A glutamate at the very end of a helix, just before the chain turns away through a glycine, marks this site on an aryl-sulfate sulfotransferase from Alphaproteobacteria. The structures described here are predictions, and every effect on binding is computed from the modelled interface rather than measured.

Target sequence: MTGRPRKRSLTLRGHRTSVSLEDPFWQAFREIAAAEGRALNDLAAEIDAARPPGMGLASAIRVHVLAHYRGG

Starting antibody Fv: VH: QVQLVQSGAEVKKPGASVKVSCKASGYSFTRSYMHWVRQAPGQGLEWMGRIFVGTALTKYAPRLQDRVTMTRDTSTSTVYMELSSLRSEDTAVYYCARDLNGTPRDRTPAAYWGQGTTVTVSS VL: DVVMTQSPLSLPVTLGQPASISCKSSQSPPAEDLEINLNWFQQRPGQSPRRLIYKISNRDSGVPDRFSGSGSGTDFTLKISRVEAEDVGVYYCMQVLNGLNTFGQGTRLEIK

Predicted complex (target, then binder):
Amino acid sequence: MTGRPRKRSLTLRGHRTSVSLEDPFWQAFREIAAAEGRALNDLAAEIDAARPPGMGLASAIRVHVLAHYRGG
Amino acid sequence: QVQLVQSGAEVKKPGASVKVSCKASGYSFTRSYMHWVRQAPGQGLEWMGRIFVGTALTKYAPRLQDRVTMTRDTSTSTVYMELSSLRSEDTAVYYCARDLNGTPRDRTPAAYWGQGTTVTVSS
Amino acid sequence: DVVMTQSPLSLPVTLGQPASISCKSSQSPPAEDLEINLNWFQQRPGQSPRRLIYKISNRDSGVPDRFSGSGSGTDFTLKISRVEAEDVGVYYCMQVLNGLNTFGQGTRLEIK
């Protein structure tokens, strides 16, 4: 059985933080970063900077992954 | 089956612009990157940039970013590359290529290339 | 401003013998959370390029197992265990870093 969120550590612009993400989202996020040749923390920092007020970072990452695979 | 079919050869004068098309079929067009790569006669490959088709977000090679524009039309499954202010050194074969950088979550790991479009810039 | 340096630039090989092509990146992978994205391409005479290897060592679909990739850090290698006539062409490495792609200058493989 998969699907429970797991704590993932990130460093955003020198600040440590964590997100709870399910393995499929975490794996997809890493795959997107690799396809772009980007460090995972750099991609996360970009998503963090662009997310709407009131949206948590984990939700913003899930939305980013979803938008990528839906094509928009 | 995946197919990338590019527009025909072009002859241009210095200072003009060229717009090359790449029509895709046989896969989920909007869930992929399209790259443009060129090759001057007798020379190696030069990456020009890419577009993520679904969002139209682009990244260009810094050397070309002031002159290149990549766009797409999802209704015709077509990506375009436009290069402006042409010079003789822009004479090359221009290729489109799907997912050059490895597989995102594609189940079959493959990169596909168009047949190439020759652009000749001469006075 | 990544530079990818291939060696040799010209590689004459006897049929059935092994071949090895080196590719060196001018930049170390900078972050521990960065997955190295180094790819190899083949261009046969008169044809569009095709990808052989992605992410250092993974063969693309339909690529014969005589092709293998390896390496780490800044140093990467493409090996052909037994060169066949159809392997004639130019081989390029390419690194993806910070959203930018950089090709090596190419290695021309010829049968001598």

Numbering is sequential along each chain, and antibody residues are marked VH or VL, while unmarked residues belong to the target. The glutamate is E36, followed by a loop through G37 and R38, and a second helix brings A67, H68 and Y69 into the site. In the starting model, VH Y33 hydrogen-bonds to E36 and joins VH F52 against H68, while the VL loops cover the turn around G37.

The design VH F52->H + VL V96->L is predicted to improve binding. VH H52 keeps the phenylalanine's contact with H68 and adds a hydrogen bond to it, while VL L96 covers E36 and G37 as the shorter valine does. Elsewhere, VH T30 gains G71 and VH T55 gains A67, though VH N101 releases A35. Neither swap can be credited alone, and both pass into the working design.

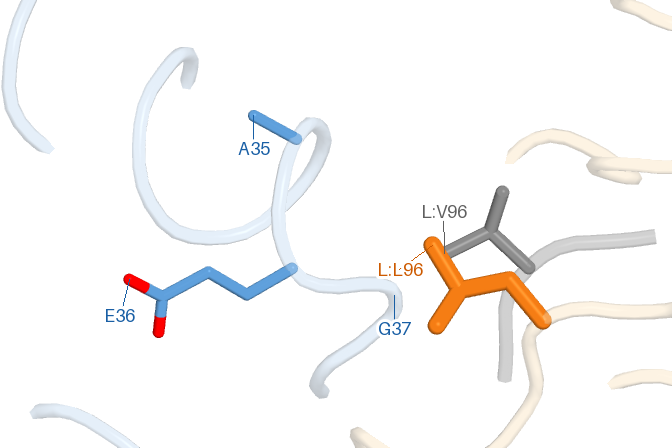
VL V96->L beside A35, E36 and G37, with the old side chain gray, the new one orange and the target residues blue. Here and below, any dashes link polar atoms that lie close in one sampled model; only those that persist from model to model count as bonds in the text.

With VH T55->L + VH L57->T, predicted binding is essentially unchanged. VH L55 extends the threonine's contact with A67 to H68, while VH T57 gives up a marginal touch on H64. These small changes may cancel, or neither may matter much. The swaps are not kept.

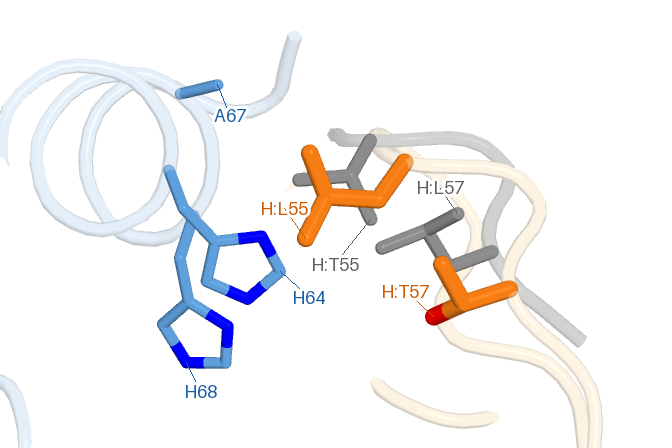
VH T55->L + VH L57->T with H64, A67 and H68.

VH R31->E + VL L34->I is expected to be a weaker binder. The arginine donates a hydrogen bond to the Y69 backbone, which glutamate cannot do, and VH E31 only grazes the target's C-terminal end. VL I34 keeps G37 but loses R38. The pose also shifts, taking VL L96 and VL G99 off G37, so the cost may extend beyond the swapped positions.

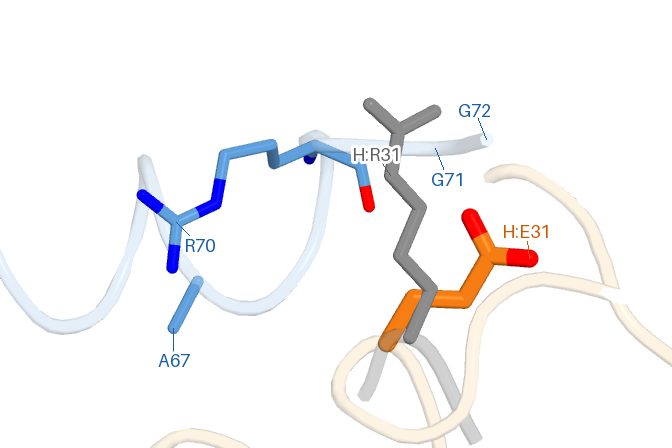
VH R31->E near A67, R70, G71 and G72, with the old binder superposed on the new pose.

VH Y33->K + VH T55->I is predicted to impair binding severely. In the working design, the tyrosine hydrogen-bonds to E36 and lies against both E36 and H68, and the threonine meets A67. The variant cannot be placed reliably, so its contacts are unknown. Lysine could in principle pair with E36, but it lacks a ring to span the two helices, which may be the greater need.

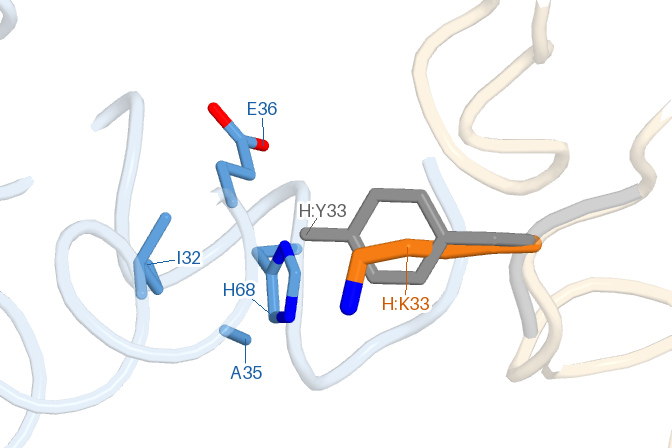
VH Y33->K with I32, A35, E36 and H68, overlaid on the earlier design's pose.

The pair VH T30->D + VH L57->H is predicted to diminish binding. VH D30 retains G71 and adds a hydrogen bond to the G72 backbone, and VH H57 trades a faint contact with H64 for a hydrogen bond to E46. These gains do not explain the result, although exposed hydrogen bonds often return little once the cost of displacing water is paid.

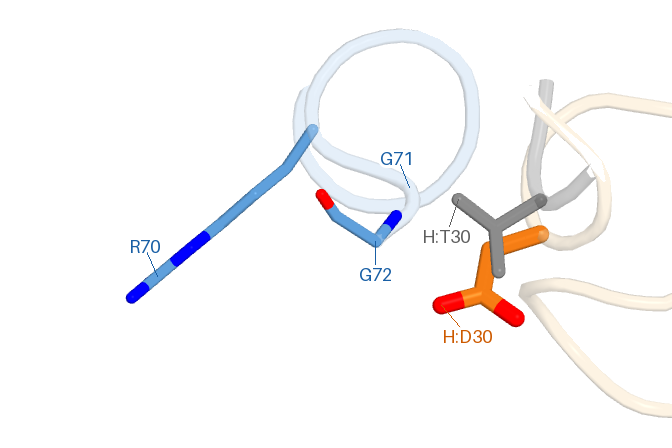
VH T30->D beside R70, G71 and G72.

A weaker binder is expected from VH Y33->N + VH R50->K. Lysine preserves the salt bridge that VH R50 makes with E36 in the working design, but the short asparagine hardly reaches E36 and leaves H68 altogether. The pose shifts, and VH T30 loses G71. The missing tyrosine is the likelier cause, though it is not isolated here.

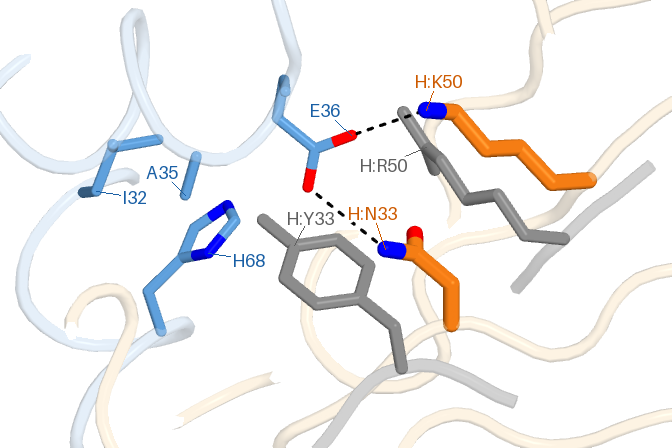
VH Y33->N + VH R50->K with I32, A35, E36 and H68.

VL L96->Y + VL L97->K is predicted to impair binding. Where VL L96 covers E36 and G37, the tyrosine hydrogen-bonds to R38 and D42, and VL K97 loses a slight touch on G37. The antibody settles differently, without the salt bridge from VH R50 to E36 or the backbone bond from VL N98 to G37. A large ring may simply not fit against the turn.

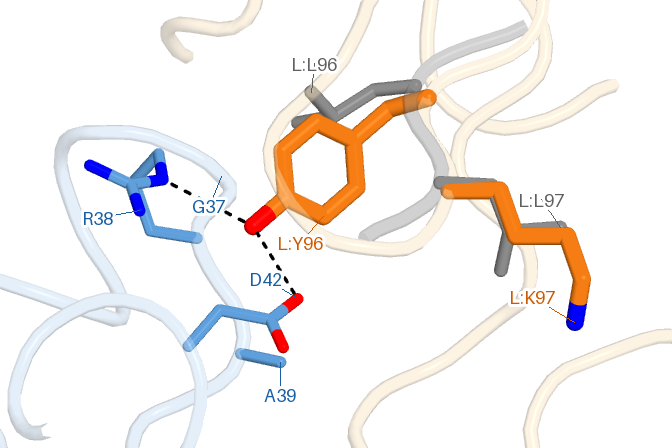
VL L96->Y + VL L97->K near G37, R38, A39 and D42, with the old binder superposed on the new pose.

VH H52->F + VL A31->D is predicted to boost binding greatly. The restored phenylalanine rests against H68 without the histidine's hydrogen bond, and VH R50 now packs against E36 as well as pairing with its charge. Neither alanine nor aspartate at VL 31 holds a stable target contact. The aspartate might act through loop shape or longer-range electrostatics, but the contacts do not account for so large a gain or apportion it. Both swaps enter the working design.

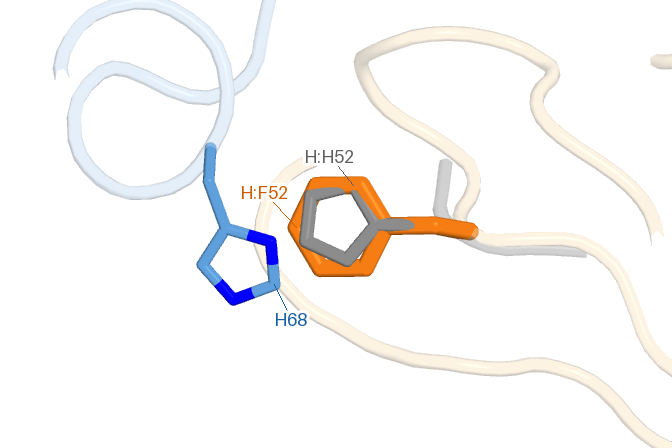
VH H52->F beside H68.

The design VL L34->Y + VL L96->T is expected to be a much weaker binder. It replaces the leucines that flank the turn, VL L34 against R38 and VL L96 against E36 and G37. No trustworthy pose emerges, so a loss of close nonpolar packing is only a plausible explanation.

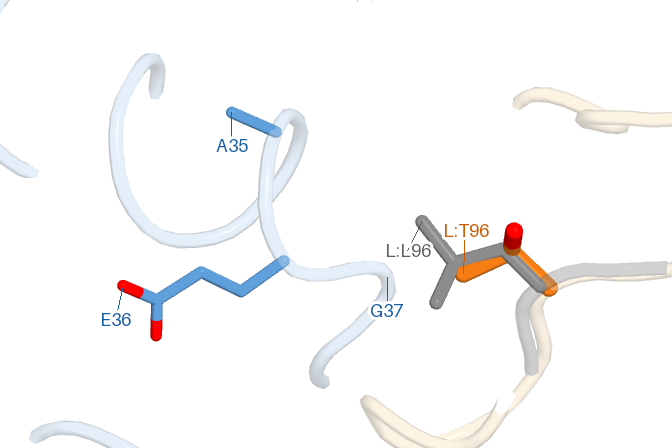
VL L96->T with A35, E36 and G37, overlaid on the earlier design's pose.

VH R31->D + VL L34->W is predicted to diminish binding sharply. Aspartate cannot reproduce the arginine's hydrogen bond to the Y69 backbone, and tryptophan needs far more room than the leucine beside R38. Either could be responsible, and the modelled complex is too uncertain to show new contacts.

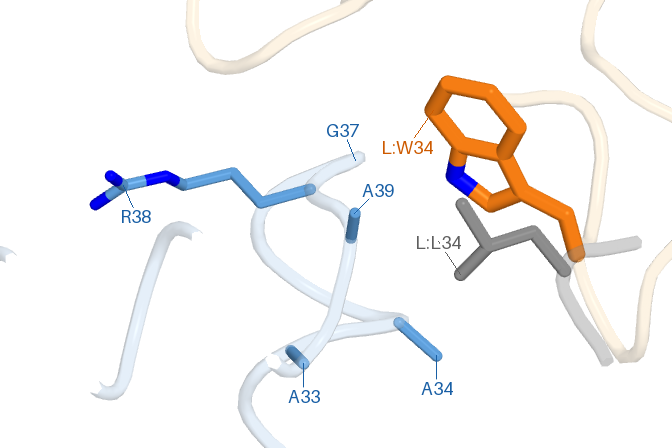
VL L34->W with A33, A34, G37, R38 and A39.

From VH V53->I + VH T103->S, a weaker binder is expected. Serine lacks the threonine's methyl group and loses its contact with A35. Neither residue at VH 53 engages the target steadily, so any effect of the larger isoleucine is presumably indirect, perhaps through the loop that carries VH F52.

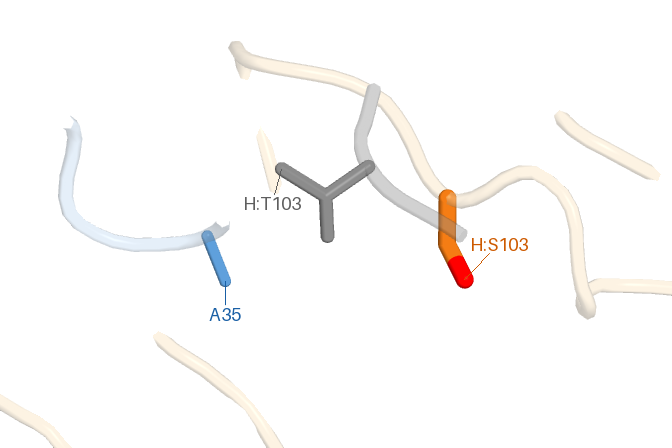
VH T103->S beside A35.

The swaps VH T30->V + VH G54->Q are predicted to impair binding. Valine loses the threonine's contact with G71, while glutamine packs there in place of a glycine that scarcely reaches it. VH Y33 also comes off H68, which suggests that changes at the rim can disturb the centre of the interface.

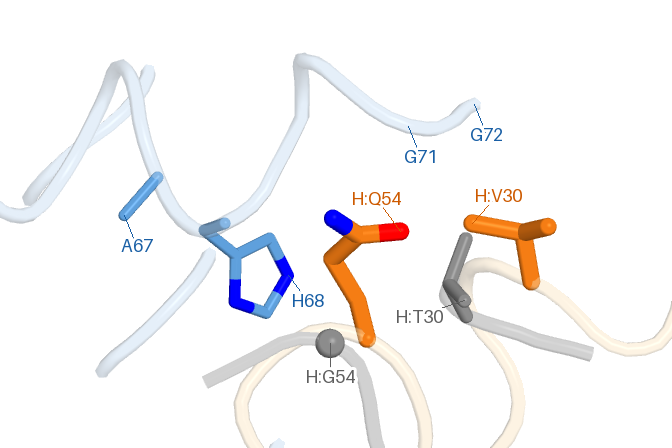
VH T30->V + VH G54->Q with A67, H68, G71 and G72.

VH L57->T + VL L34->Y is expected to be a weaker binder. The tyrosine leaves R38 to lie on G37 and hydrogen-bond to its backbone, and the threonine drops the faint H64 contact. VH T30 loses G71, and VH R50 no longer packs against E36. Since VH L57->T also appears in a neutral design, suspicion falls on the tyrosine. The loss is milder than when VL L34->Y accompanies VL L96->T, hinting that VL L96 matters in its own right.

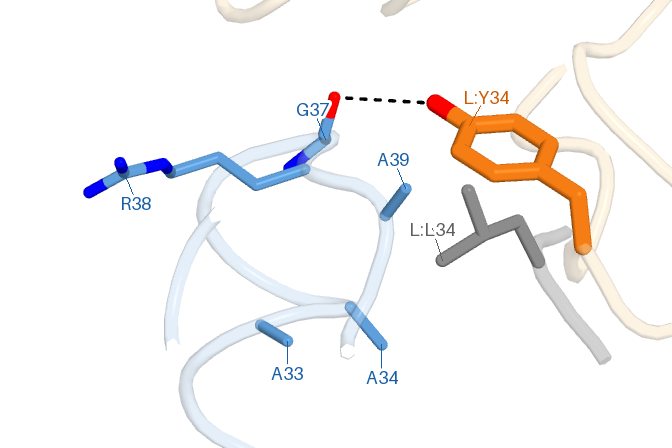
VL L34->Y with A33, A34, G37, R38 and A39.

VH S32->A + VL I36->V leaves predicted binding about where it was. Neither position has a lasting target contact before or after, and a new hydrogen bond from VH T30 to the G71 backbone brings no evident benefit. The working design stays as it is.

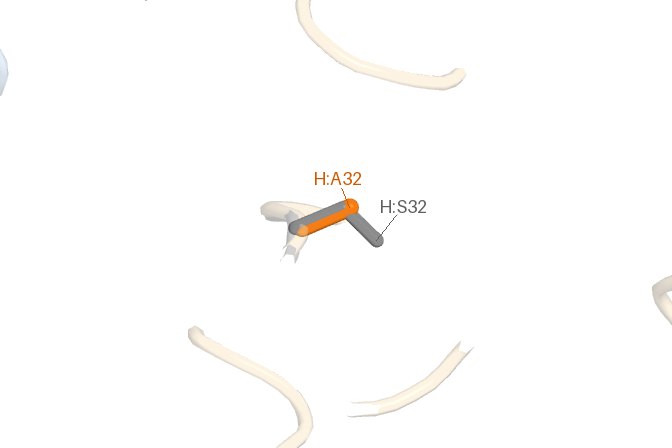
VH S32->A, with no target residue near enough to draw.

VH R31->F + VH F52->T is predicted to impair binding markedly. VH F31 lies against Y69 but cannot hydrogen-bond to its backbone as arginine does, and the small VH T52 only brushes E36 and H68. A new hydrogen bond from VH Y33 to H68 does not compensate. H68 appears to suit a broad ring as its partner, though the two losses cannot be separated.

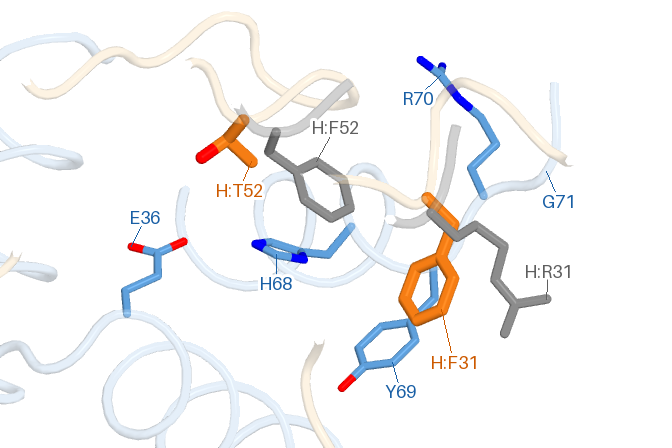
VH R31->F + VH F52->T with E36, H68, Y69, R70 and G71.

The design VH A110->G + VL N37->Y is expected to be a far weaker binder. Neither position touches the target steadily in the working design or the variant, so the contacts offer no explanation. Glycine might loosen the third VH loop, or tyrosine might crowd neighbouring antibody residues.

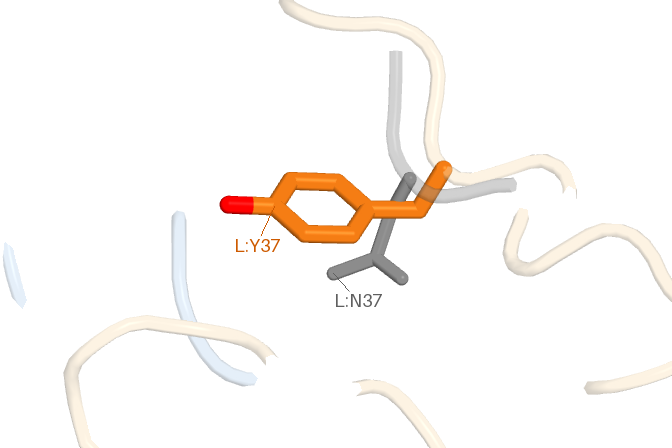
VL N37->Y, with no target residue near enough to draw.

VH Y33->A + VH L57->K is predicted to diminish binding drastically. Alanine removes both the hydroxyl that bonds to E36 and the ring that meets H68, whereas the replaced leucine only skims H64. The variant has no dependable pose, but the result agrees with the other designs that lack VH Y33.

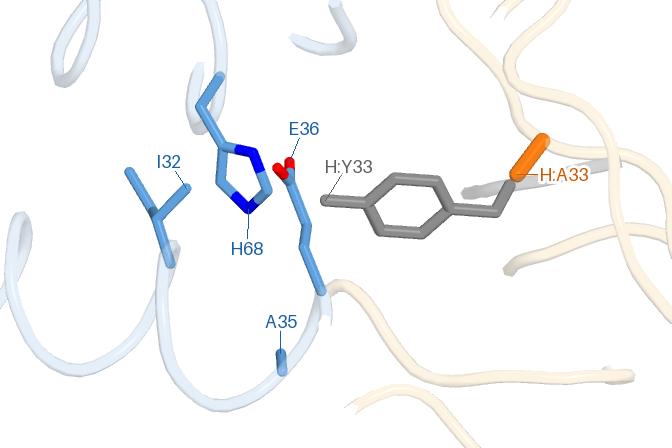
VH Y33->A with I32, A35, E36 and H68, overlaid on the earlier design's pose.

With VH S28->T + VH T103->S, predicted binding holds roughly level. VH 28 makes no stable contact in either form, and VH S103 again loses A35. That contact therefore seems dispensable, which points to VH V53->I as the likelier liability in the earlier pairing. Neither swap is adopted.

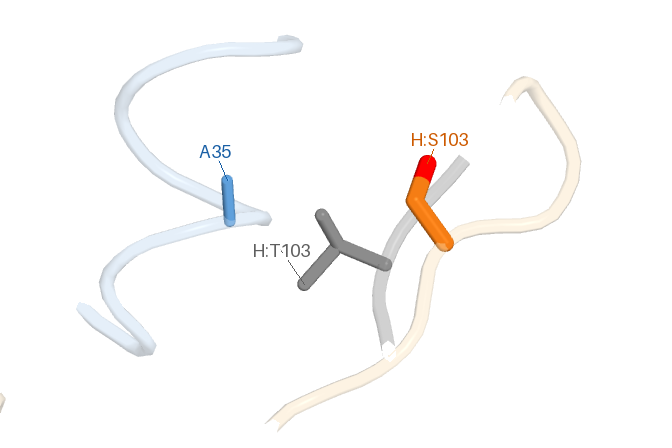
VH T103->S next to A35.

The best-ranked design overall is the one reached through VH H52->F + VL A31->D. It has a confidently modelled interface and is expected to be a much stronger binder than the start. Because VH 52 returns to phenylalanine, the net change is just VL A31->D + VL V96->L.

Final sequence: VH: QVQLVQSGAEVKKPGASVKVSCKASGYSFTRSYMHWVRQAPGQGLEWMGRIFVGTALTKYAPRLQDRVTMTRDTSTSTVYMELSSLRSEDTAVYYCARDLNGTPRDRTPAAYWGQGTTVTVSS VL: DVVMTQSPLSLPVTLGQPASISCKSSQSPPDEDLEINLNWFQQRPGQSPRRLIYKISNRDSGVPDRFSGSGSGTDFTLKISRVEAEDVGVYYCMQLLNGLNTFGQGTRLEIK

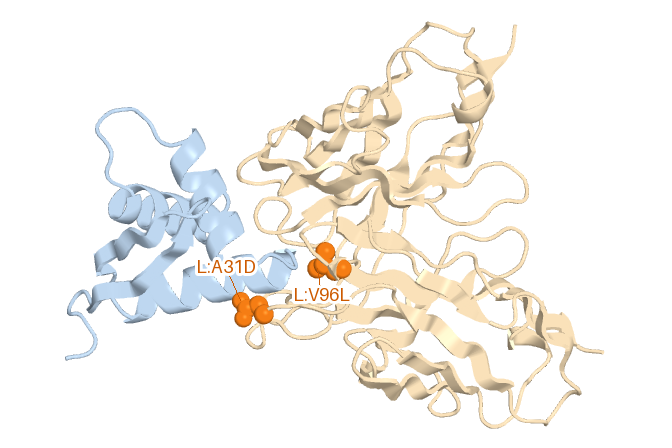
The whole final complex, with the target pale blue, the binder pale orange and the side chains that differ from the start as orange spheres.

Against this target, the predictions favor a binder that holds E36 and H68 together. A tyrosine at VH 33 reaches both, and every design that replaces it fares worse, though always with a second swap present. Around it, VH R50 supplies a positive charge for E36, VH F52 an aromatic face for H68, and VH R31 a long hydrogen-bond donor for the Y69 backbone. VH R105, never varied, also bonds to H68 and lies against Y69.

At the turn, the models favor medium-sized aliphatic side chains, with leucine at VL 34 and VL 96, and the backbones of VL N98 and VL G99 close enough to hydrogen-bond to G37. Aspartate at VL 31 belongs to the preferred combination despite having no steady contact. The predictions argue against bulky aromatics at VL 34 or VL 96, acidic residues at VH 31, and loss of the rings at VH 33 and VH 52. They also counsel caution in enlarging residues that make no contact, such as VH V53 and VL N37, and give no reason to trade the hold on E36, G37 and H68 for extra hydrogen bonds at the rim.